Shaping a minibinder against a Nocardioides PKD domain-containing protein

A tyrosine stands in a loop of the target, a PKD domain-containing protein from Nocardioides sp., with prolines and leucines for neighbours. The starting design, a 63-residue minibinder, lays its first helix against this patch and pairs its first strand with a strand near the end of the target chain. All structures and outcomes here are computed, and none has been tested by experiment.

Target sequence, possibly one domain of the protein: MLSAGLVATAMRRLEWRVPQLTVQPPGGATLVNLPTIVFAGGAQTQTLTTTLLTQAVTIEARPVSYAWDFGDGARLVTAKPGRPYPDLDVAHRYPRPGRFQVALATSFVGRFRAGDGPWRPIPGQLVLASTPQPLRVVEARPQLRGE

Starting design: MTLEEIIQAAFYKFMKNNIGEADAVTITVVYEGKGKATVSFRAEADDEDISFSTVTIPAPPPR

Folding the sequences together gives this model.
């Protein structure tokens, strides 16, 4: 009676926490060719309970990939959510100045159980998209003086 | 630290002070000796300065 397909449809309609894109440096601007760091906050396994066909159903969503859109044509997919400064785990160097939208889409795989029953996989993936963040990229003109 | 790392560390500190509507930033690095560098940021829009900031950070000399 309770099919994996029905649960997959229900899963897309639940209010999951969307992993949040953080861009560093903060403040909406970075420099040409200086690494701009991105990482996801709140990117852990989530569990929600709902009622389907009069049954209590527990649904678990586990993050499995992170798709980064840097807004300048560059895209990257990683298995891990990135790390904050000073790590350059997930970073992008913008080659030109401009204004861009930086975005994160996190993909989750799901599994479910009815009551105390066994866990069953949910087909497909759930994709949750962060709010895009504007980023200004400005030219940097380094000058070295002295020793 | 490399020059790039010095600039990156200093820029992260400078950014909270506002780059505003700047279309360019001139970055000057002066090694002070004794493991410190002074990094100055001059933010410009339309060839006019809109902000200036200076930070001193730990930075051994480049190798």
């Amino acid at each position: 009676m309770l099919s994996a397909g029905l649960v997959a449809t229900a899963m897309r309609r639940l209010e999951w926490r969307v992993p949040q894109l953080t861009v560093q440096p903060p403040g909406g601007a970075t420099l040409v060719n200086l690494p701009t760091i991105v990482f996801a906050g709140g990117a852990q396994t989530q569990t929600l309970t709902t009622t389907l066909l009069t049954q209590a159903v527990t649904i678990e969503a586990r993050p499995v990939s992170y798709a980064w859109d840097f807004g300048d044509g560059a895209r990257l997919v990683t298995a891990k959510p990135g790390r904050p400064y000073p790590d350059l785990d997930v970073a992008h160097r913008y080659p030109r100045p401009g204004r861009f939208q930086v975005a994160l889409a996190t993909s989750f795989v799901g599994r479910f159980r009815a009551g105390d029953g066994p866990w069953r996989p949910i087909p497909g993936q759930l994709v949750l998209a962060s709010t895009p963040q504007p980023l200004r990229v400005v030219e940097a003109r380094p000058q070295l003086r002295g020793e | 630290m490399t020059l790039e790392e010095i600039i990156q560390a200093a820029f992260y500190k400078f950014m909270k002070n506002n780059i505003g509507e700047a279309d360019a930033v001139t970055i000057t690095v002066v090694y002070e000796g004794k493991g410190k560098a002074t990094v100055s940021f001059r933010a410009e829009a339309d060839d006019e300065d809109i902000s200036f900031s200076t930070v001193t950070i730990p930075a051994p000399p480049p190798r």

Each round edits the working design, the best so far. Edited residues belong to the binder, and the partners they touch belong to the target.

The first round makes L3V in the helix and T26D in the strand. L3 grazes the target's L144, and T26 rests on Q143. All told, the variant is predicted to bind more strongly, and it becomes the working design. V3 settles against L144, and D26 forms a salt bridge with R141. Either the closer fit or the charge pair could be responsible.

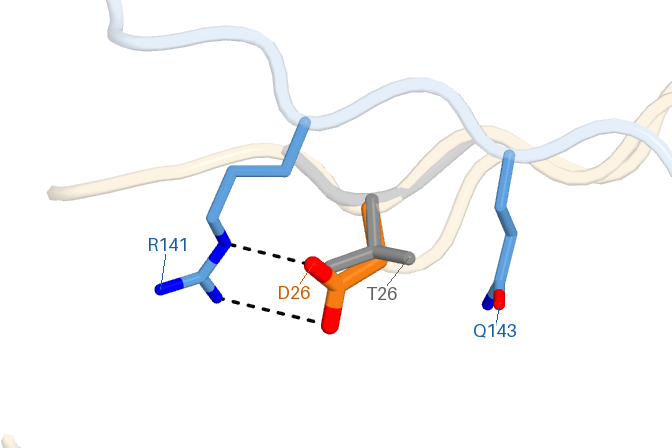
T26D near the target's R141 and Q143, with the old side chain gray, the new one orange and target residues blue. Only one of the repeated predictions is pictured each time, with dashes for its possible hydrogen bonds; only those that persist from model to model count as bonds in the text.

Q8L and Y12M come next, both in the helix. Q8 touches L34 and P35, while Y12 lies among P25, L34 and Y85 and hydrogen-bonds to the backbone of Q24, P35 and I37. The pair improves predicted binding and is kept. L8 meets P25, L34 and Y85, and M12 meets Q24, P25, P26 and Y85. Nonpolar packing seems to repay the lost hydrogen bonds.

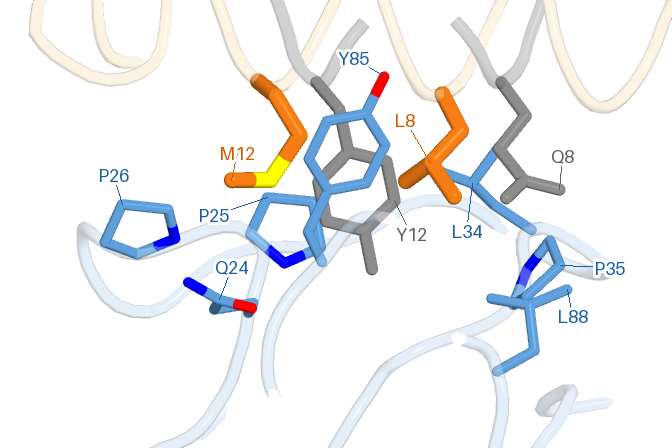
Q8L and Y12M beside the target's P25, P26, L34 and Y85.

L8F enlarges the leucine lying against P25, L34 and Y85. On this prediction, binding would be weaker, so leucine stays. The ring keeps those partners and adds P35 and I37, but more contact need not mean a better fit, and it may be too bulky.

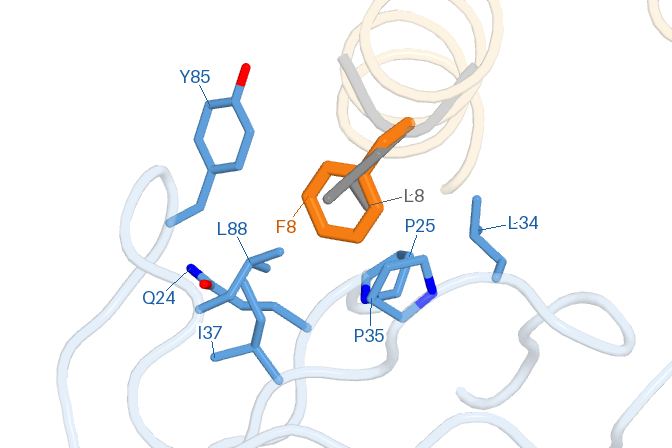
L8F among the target's P25, L34, P35, I37 and Y85.

M12Q replaces the methionine on the prolines and Y85, while V29M replaces a strand valine that touches L144 and bonds through its backbone to Q143 and R145. The variant is predicted to bind far more weakly and is dropped. No reliable bound arrangement emerges. A polar amide on the patch or a poorer strand residue could be the cause.

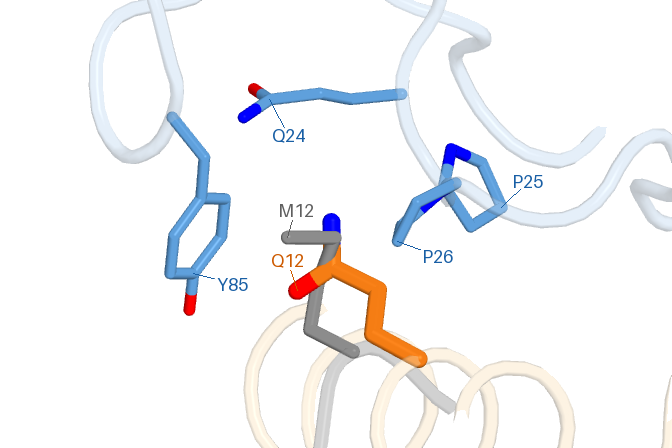
M12Q with the target's Q24, P25, P26 and Y85.

The next round combines E4D, G20E and V30T. E4 touches P35 and pairs with R93, G20 makes a backbone hydrogen bond to R136, and V30 brushes R145 and E147. Together they improve computed binding and are carried forward. D4 lies against R93 and keeps the salt bridge, E20 keeps the backbone bond, and T30 rests on R145. Closer contact with the arginines may help, though no edit is isolated.

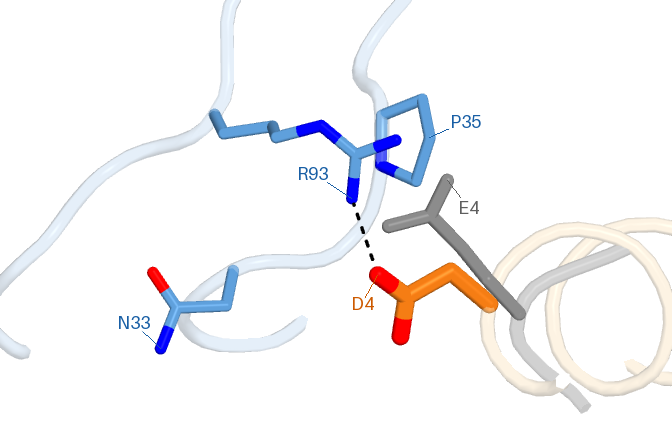
E4D near the target's N33, P35 and R93.

F11L shrinks a helix residue touching P25 and L34, and V29I enlarges the valine on L144. On this prediction, binding would be weaker, and both are set aside. L11 touches L31 and L34, and I29 keeps the valine's contacts. The binder's V3 and I7 lose their packing and D4 its salt bridge, suggesting a shifted helix.

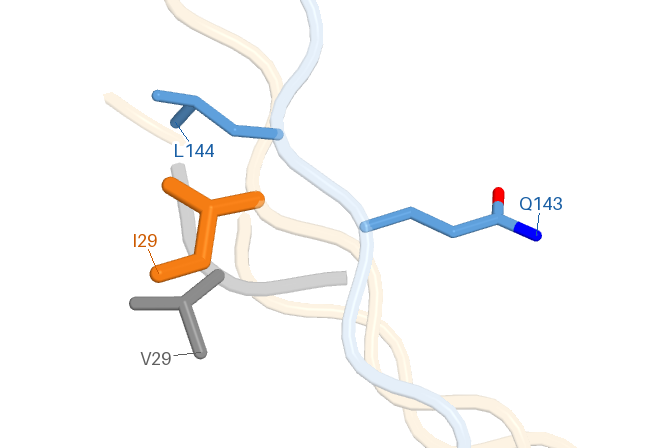
V29I beside the target's Q143 and L144.

F11L returns with M15G and A24L. F11 again starts on P25 and L34, the loop residue M15 on P26, and the strand residue A24 on E139. This variant is expected to bind more strongly and becomes the working design. L11 meets P25 and L31, G15 makes no lasting contact, and L24 spans E139, A140 and R141. That longer reach may help, and the worth of F11L appears to depend on its companions.

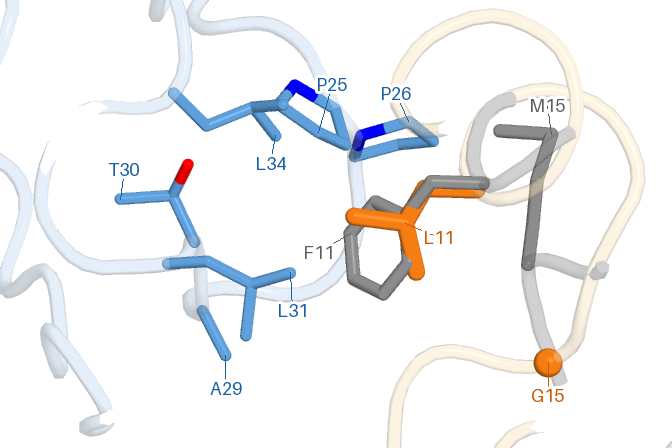
F11L and M15G near the target's P25, P26, L31 and L34.

Consider V29I alone, at the valine beside L144. It leaves predicted binding about the same, and valine stays. Isoleucine preserves the backbone bonds and the L144 contact, though the binder's T30 leaves R145. The extra methyl group seems to add little.

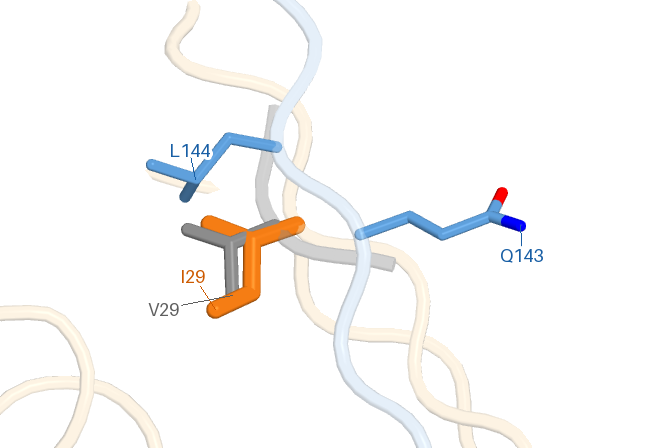
V29I with the target's Q143 and L144.

I7L, L11V and L24V alter three nonpolar contacts: I7 on L34, L11 on P25 and L31, and L24 on E139, A140 and R141. Predicted binding falls sharply, and the set is dropped. L7 only skims L34 and V24 loses A140, although V11 adds L34. Exact shape probably matters, even among similar side chains.

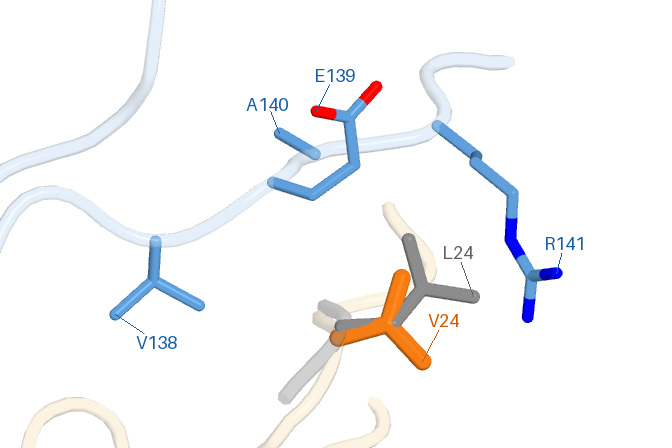
L24V along the target's V138, E139, A140 and R141.

A9F and M12F put rings into the helix, where A9 grazes Y85 and M12 covers Q24, P25, P26 and Y85. All told, the variant is predicted to bind far more weakly and is discarded. Both rings touch Y85, but F12 misses P25. They may crowd a surface that flexible methionine can follow.

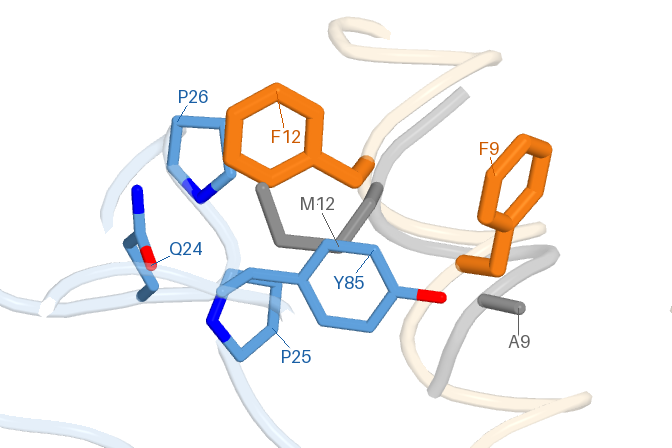
A9F and M12F around the target's Q24, P25, P26 and Y85.

D26T removes the charge paired with R141, while V29I again replaces the valine on L144. Computed binding hardly changes, and neither is kept. T26 hydrogen-bonds to R141 and touches Q143, perhaps standing in for the salt bridge. I29 loses lasting contact with the target, and the contacts do not explain why this costs so little.

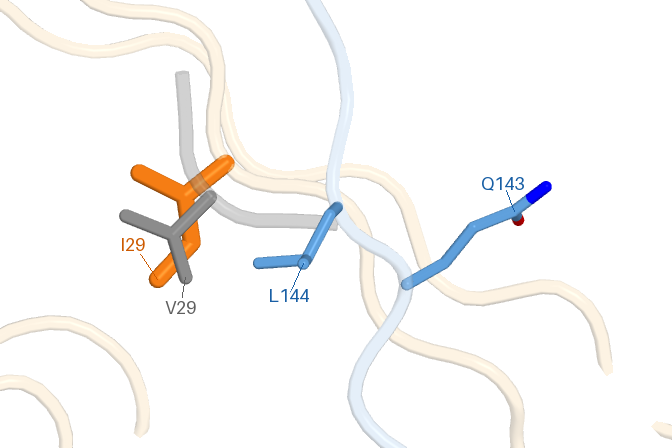
V29I next to the target's Q143 and L144.

D26G strips away the side chain paired with R141. On this prediction, binding would be much weaker, so aspartate remains. G26 makes no stable contact, and the binder's L24 slips from E139 and R141, and its V25 from L31. Unlike aspartate or threonine, glycine has no side chain to hold the arginine, and its flexibility probably loosens the strand.

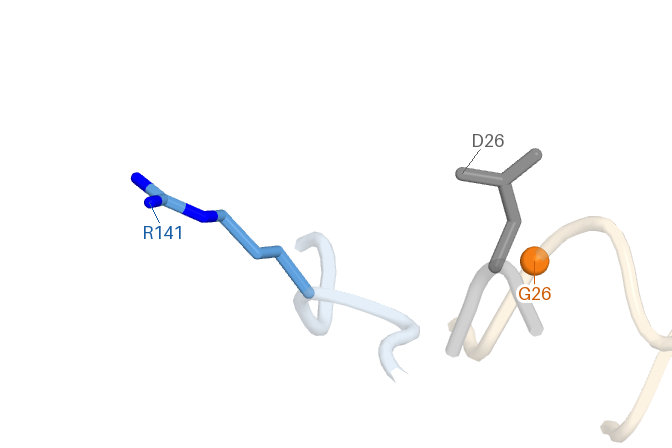
D26G opposite the target's R141.

L8D puts a charge in place of the leucine on P25, L34 and Y85. The variant is predicted to bind far more weakly and is rejected. The complex can no longer be placed with confidence, probably because burying a carboxylate here strips its water without supplying an opposite charge.

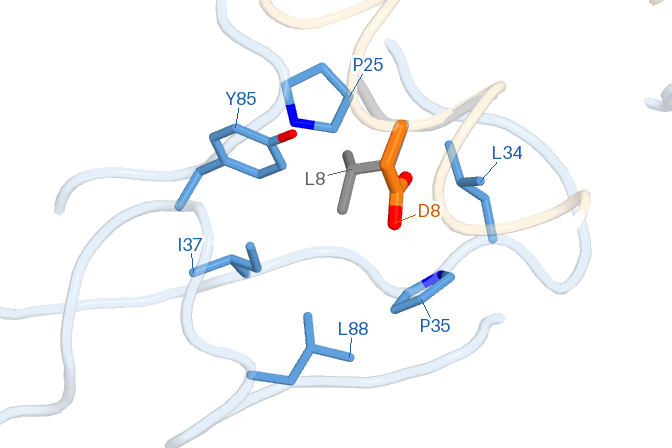
L8D among the target's P25, L34, P35, I37 and Y85.

Consider K16A, which shortens a second-helix lysine touching G27. It improves predicted binding and joins the working design. A16 rests against A29 and makes a backbone-to-backbone hydrogen bond with P26. The small side chain likely lets the main chains approach.

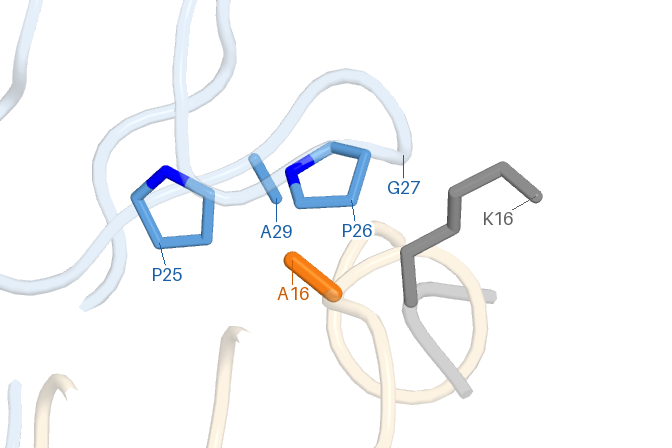
K16A beside the target's P25, P26, G27 and A29.

M12A, N17K and E21D follow. M12 covers the prolines and Y85, N17 touches G27, and the loop residue E21 brushes R136. On this prediction, binding would be far weaker, and all are dropped. A12 only grazes P26, K17 skims P26 and G27, and D21 remains marginal at R136. Lost methionine packing is a plausible cause, though not isolated.

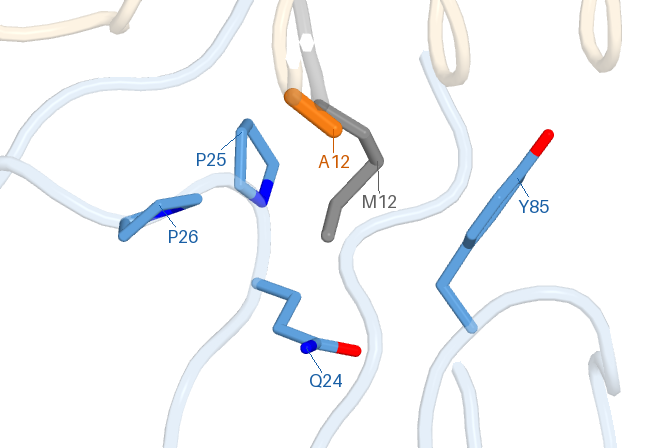
M12A with the target's Q24, P25, P26 and Y85.

A9K, V29I and E32K change an alanine grazing Y85, the valine on L144 and a strand glutamate with no lasting partner. The variant is expected to bind about as before and is not adopted. K9 lies against Y85, I29 keeps the valine's contacts, and K32 pairs with E147. Such a peripheral salt bridge may be too exposed to water to contribute much.

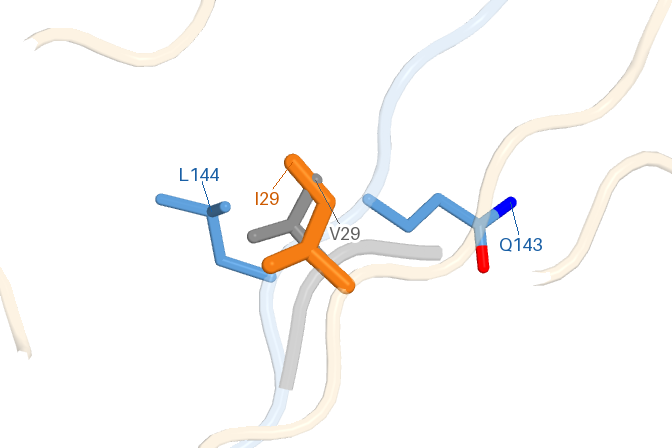
V29I alongside the target's Q143 and L144.

E20S, I27L and E44Q come next. E20 touches A29 and bonds through its backbone to R136, I27 pairs its backbone with R141 and Q143, and E44, in the second strand, brushes R141. Predicted binding is about unchanged, as the working design stays in place. S20 loses A29, L27 adds P142, and Q44 stays marginal. The backbone bonds survive, which may explain the tolerance.

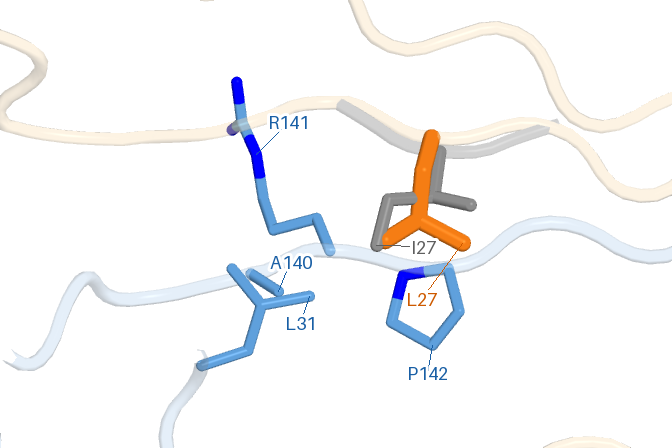
I27L near the target's L31, A140, R141 and P142.

A16F enlarges the alanine by P26 and A29, and I27K charges the strand position paired with R141 and Q143. On this prediction, binding would be much weaker, and neither is kept. The binder finds no dependable placement. The ring may obstruct the target's loop, or the lysine may sit poorly near its L31 and R141.

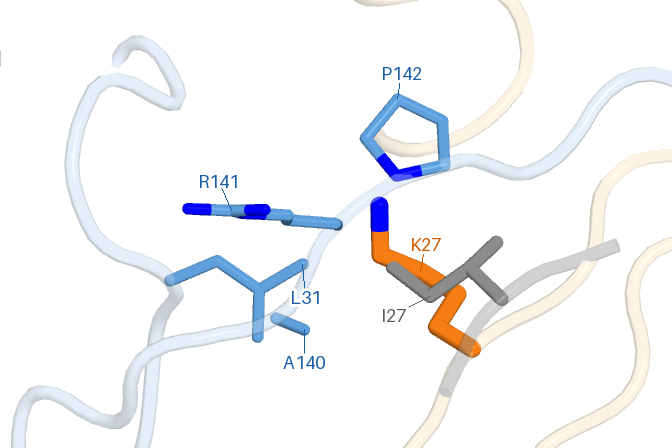
I27K near the target's L31, A140, R141 and P142.

L8R and A16L replace the leucine on P25, L34 and Y85 and the alanine by P26 and A29. All told, the variant is predicted to bind far more weakly and is dropped. R8 loses P25, and L16 keeps A29 but loses the backbone bond to P26. The binder's D4 salt bridge and I7 packing also go. Charge on the patch, bulk at the loop, or both may displace the helix.

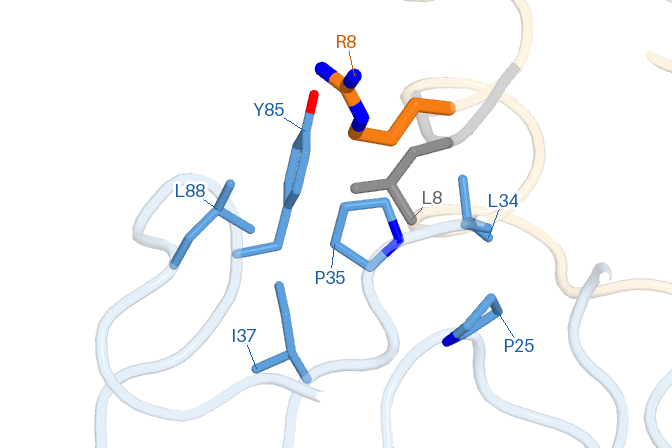
L8R among the target's P25, L34, P35, I37 and Y85.

The best design overall is the one completed by K16A, and it is predicted to bind far more strongly than the start, with a confidently modelled interface. It carries L3V, E4D, Q8L, F11L, Y12M, M15G, K16A, G20E, A24L, T26D and V30T.

Final design: MTVDEIILAALMKFGANNIEEADLVDITVTYEGKGKATVSFRAEADDEDISFSTVTIPAPPPR

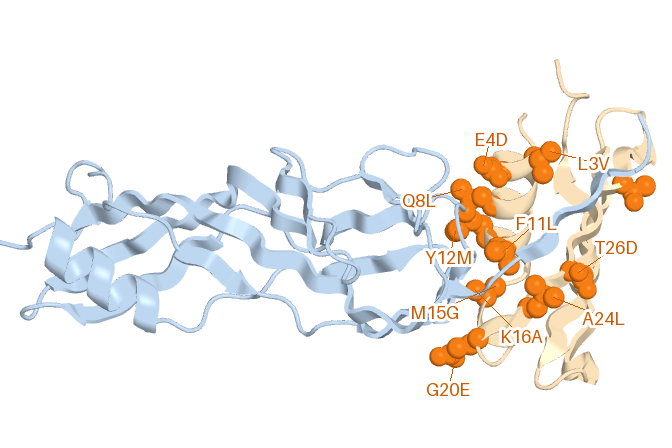
The whole final complex, with the target pale blue, the binder pale orange and side chains that differ from the start as orange spheres.

The predictions favor a helix that covers the target's P25, L31, L34 and Y85 with medium-sized nonpolar side chains. Leucine at binder position 8 has the clearest support, since both a ring and an acid fare worse there. Methionine at 12, isoleucine at 7 and leucine at 11 complete this face, though their evidence comes from combined edits. Position 16 is best kept small, so that its backbone can reach the target's P26, and an acid at 4 pairs with the target's R93.

They also favor a strand whose positions 25, 27 and 29 pair with the target's backbone from E139 to R145. Leucine suits 24, valine or isoleucine serves at 29, and nonpolar side chains are the safer choice at 27. Position 26 wants a side chain that can bond to the target's R141, such as aspartate or threonine. The changes to avoid, on these predictions, are charge or excess bulk at 8, large residues at 16, giving up methionine's reach at 12, and glycine at 26.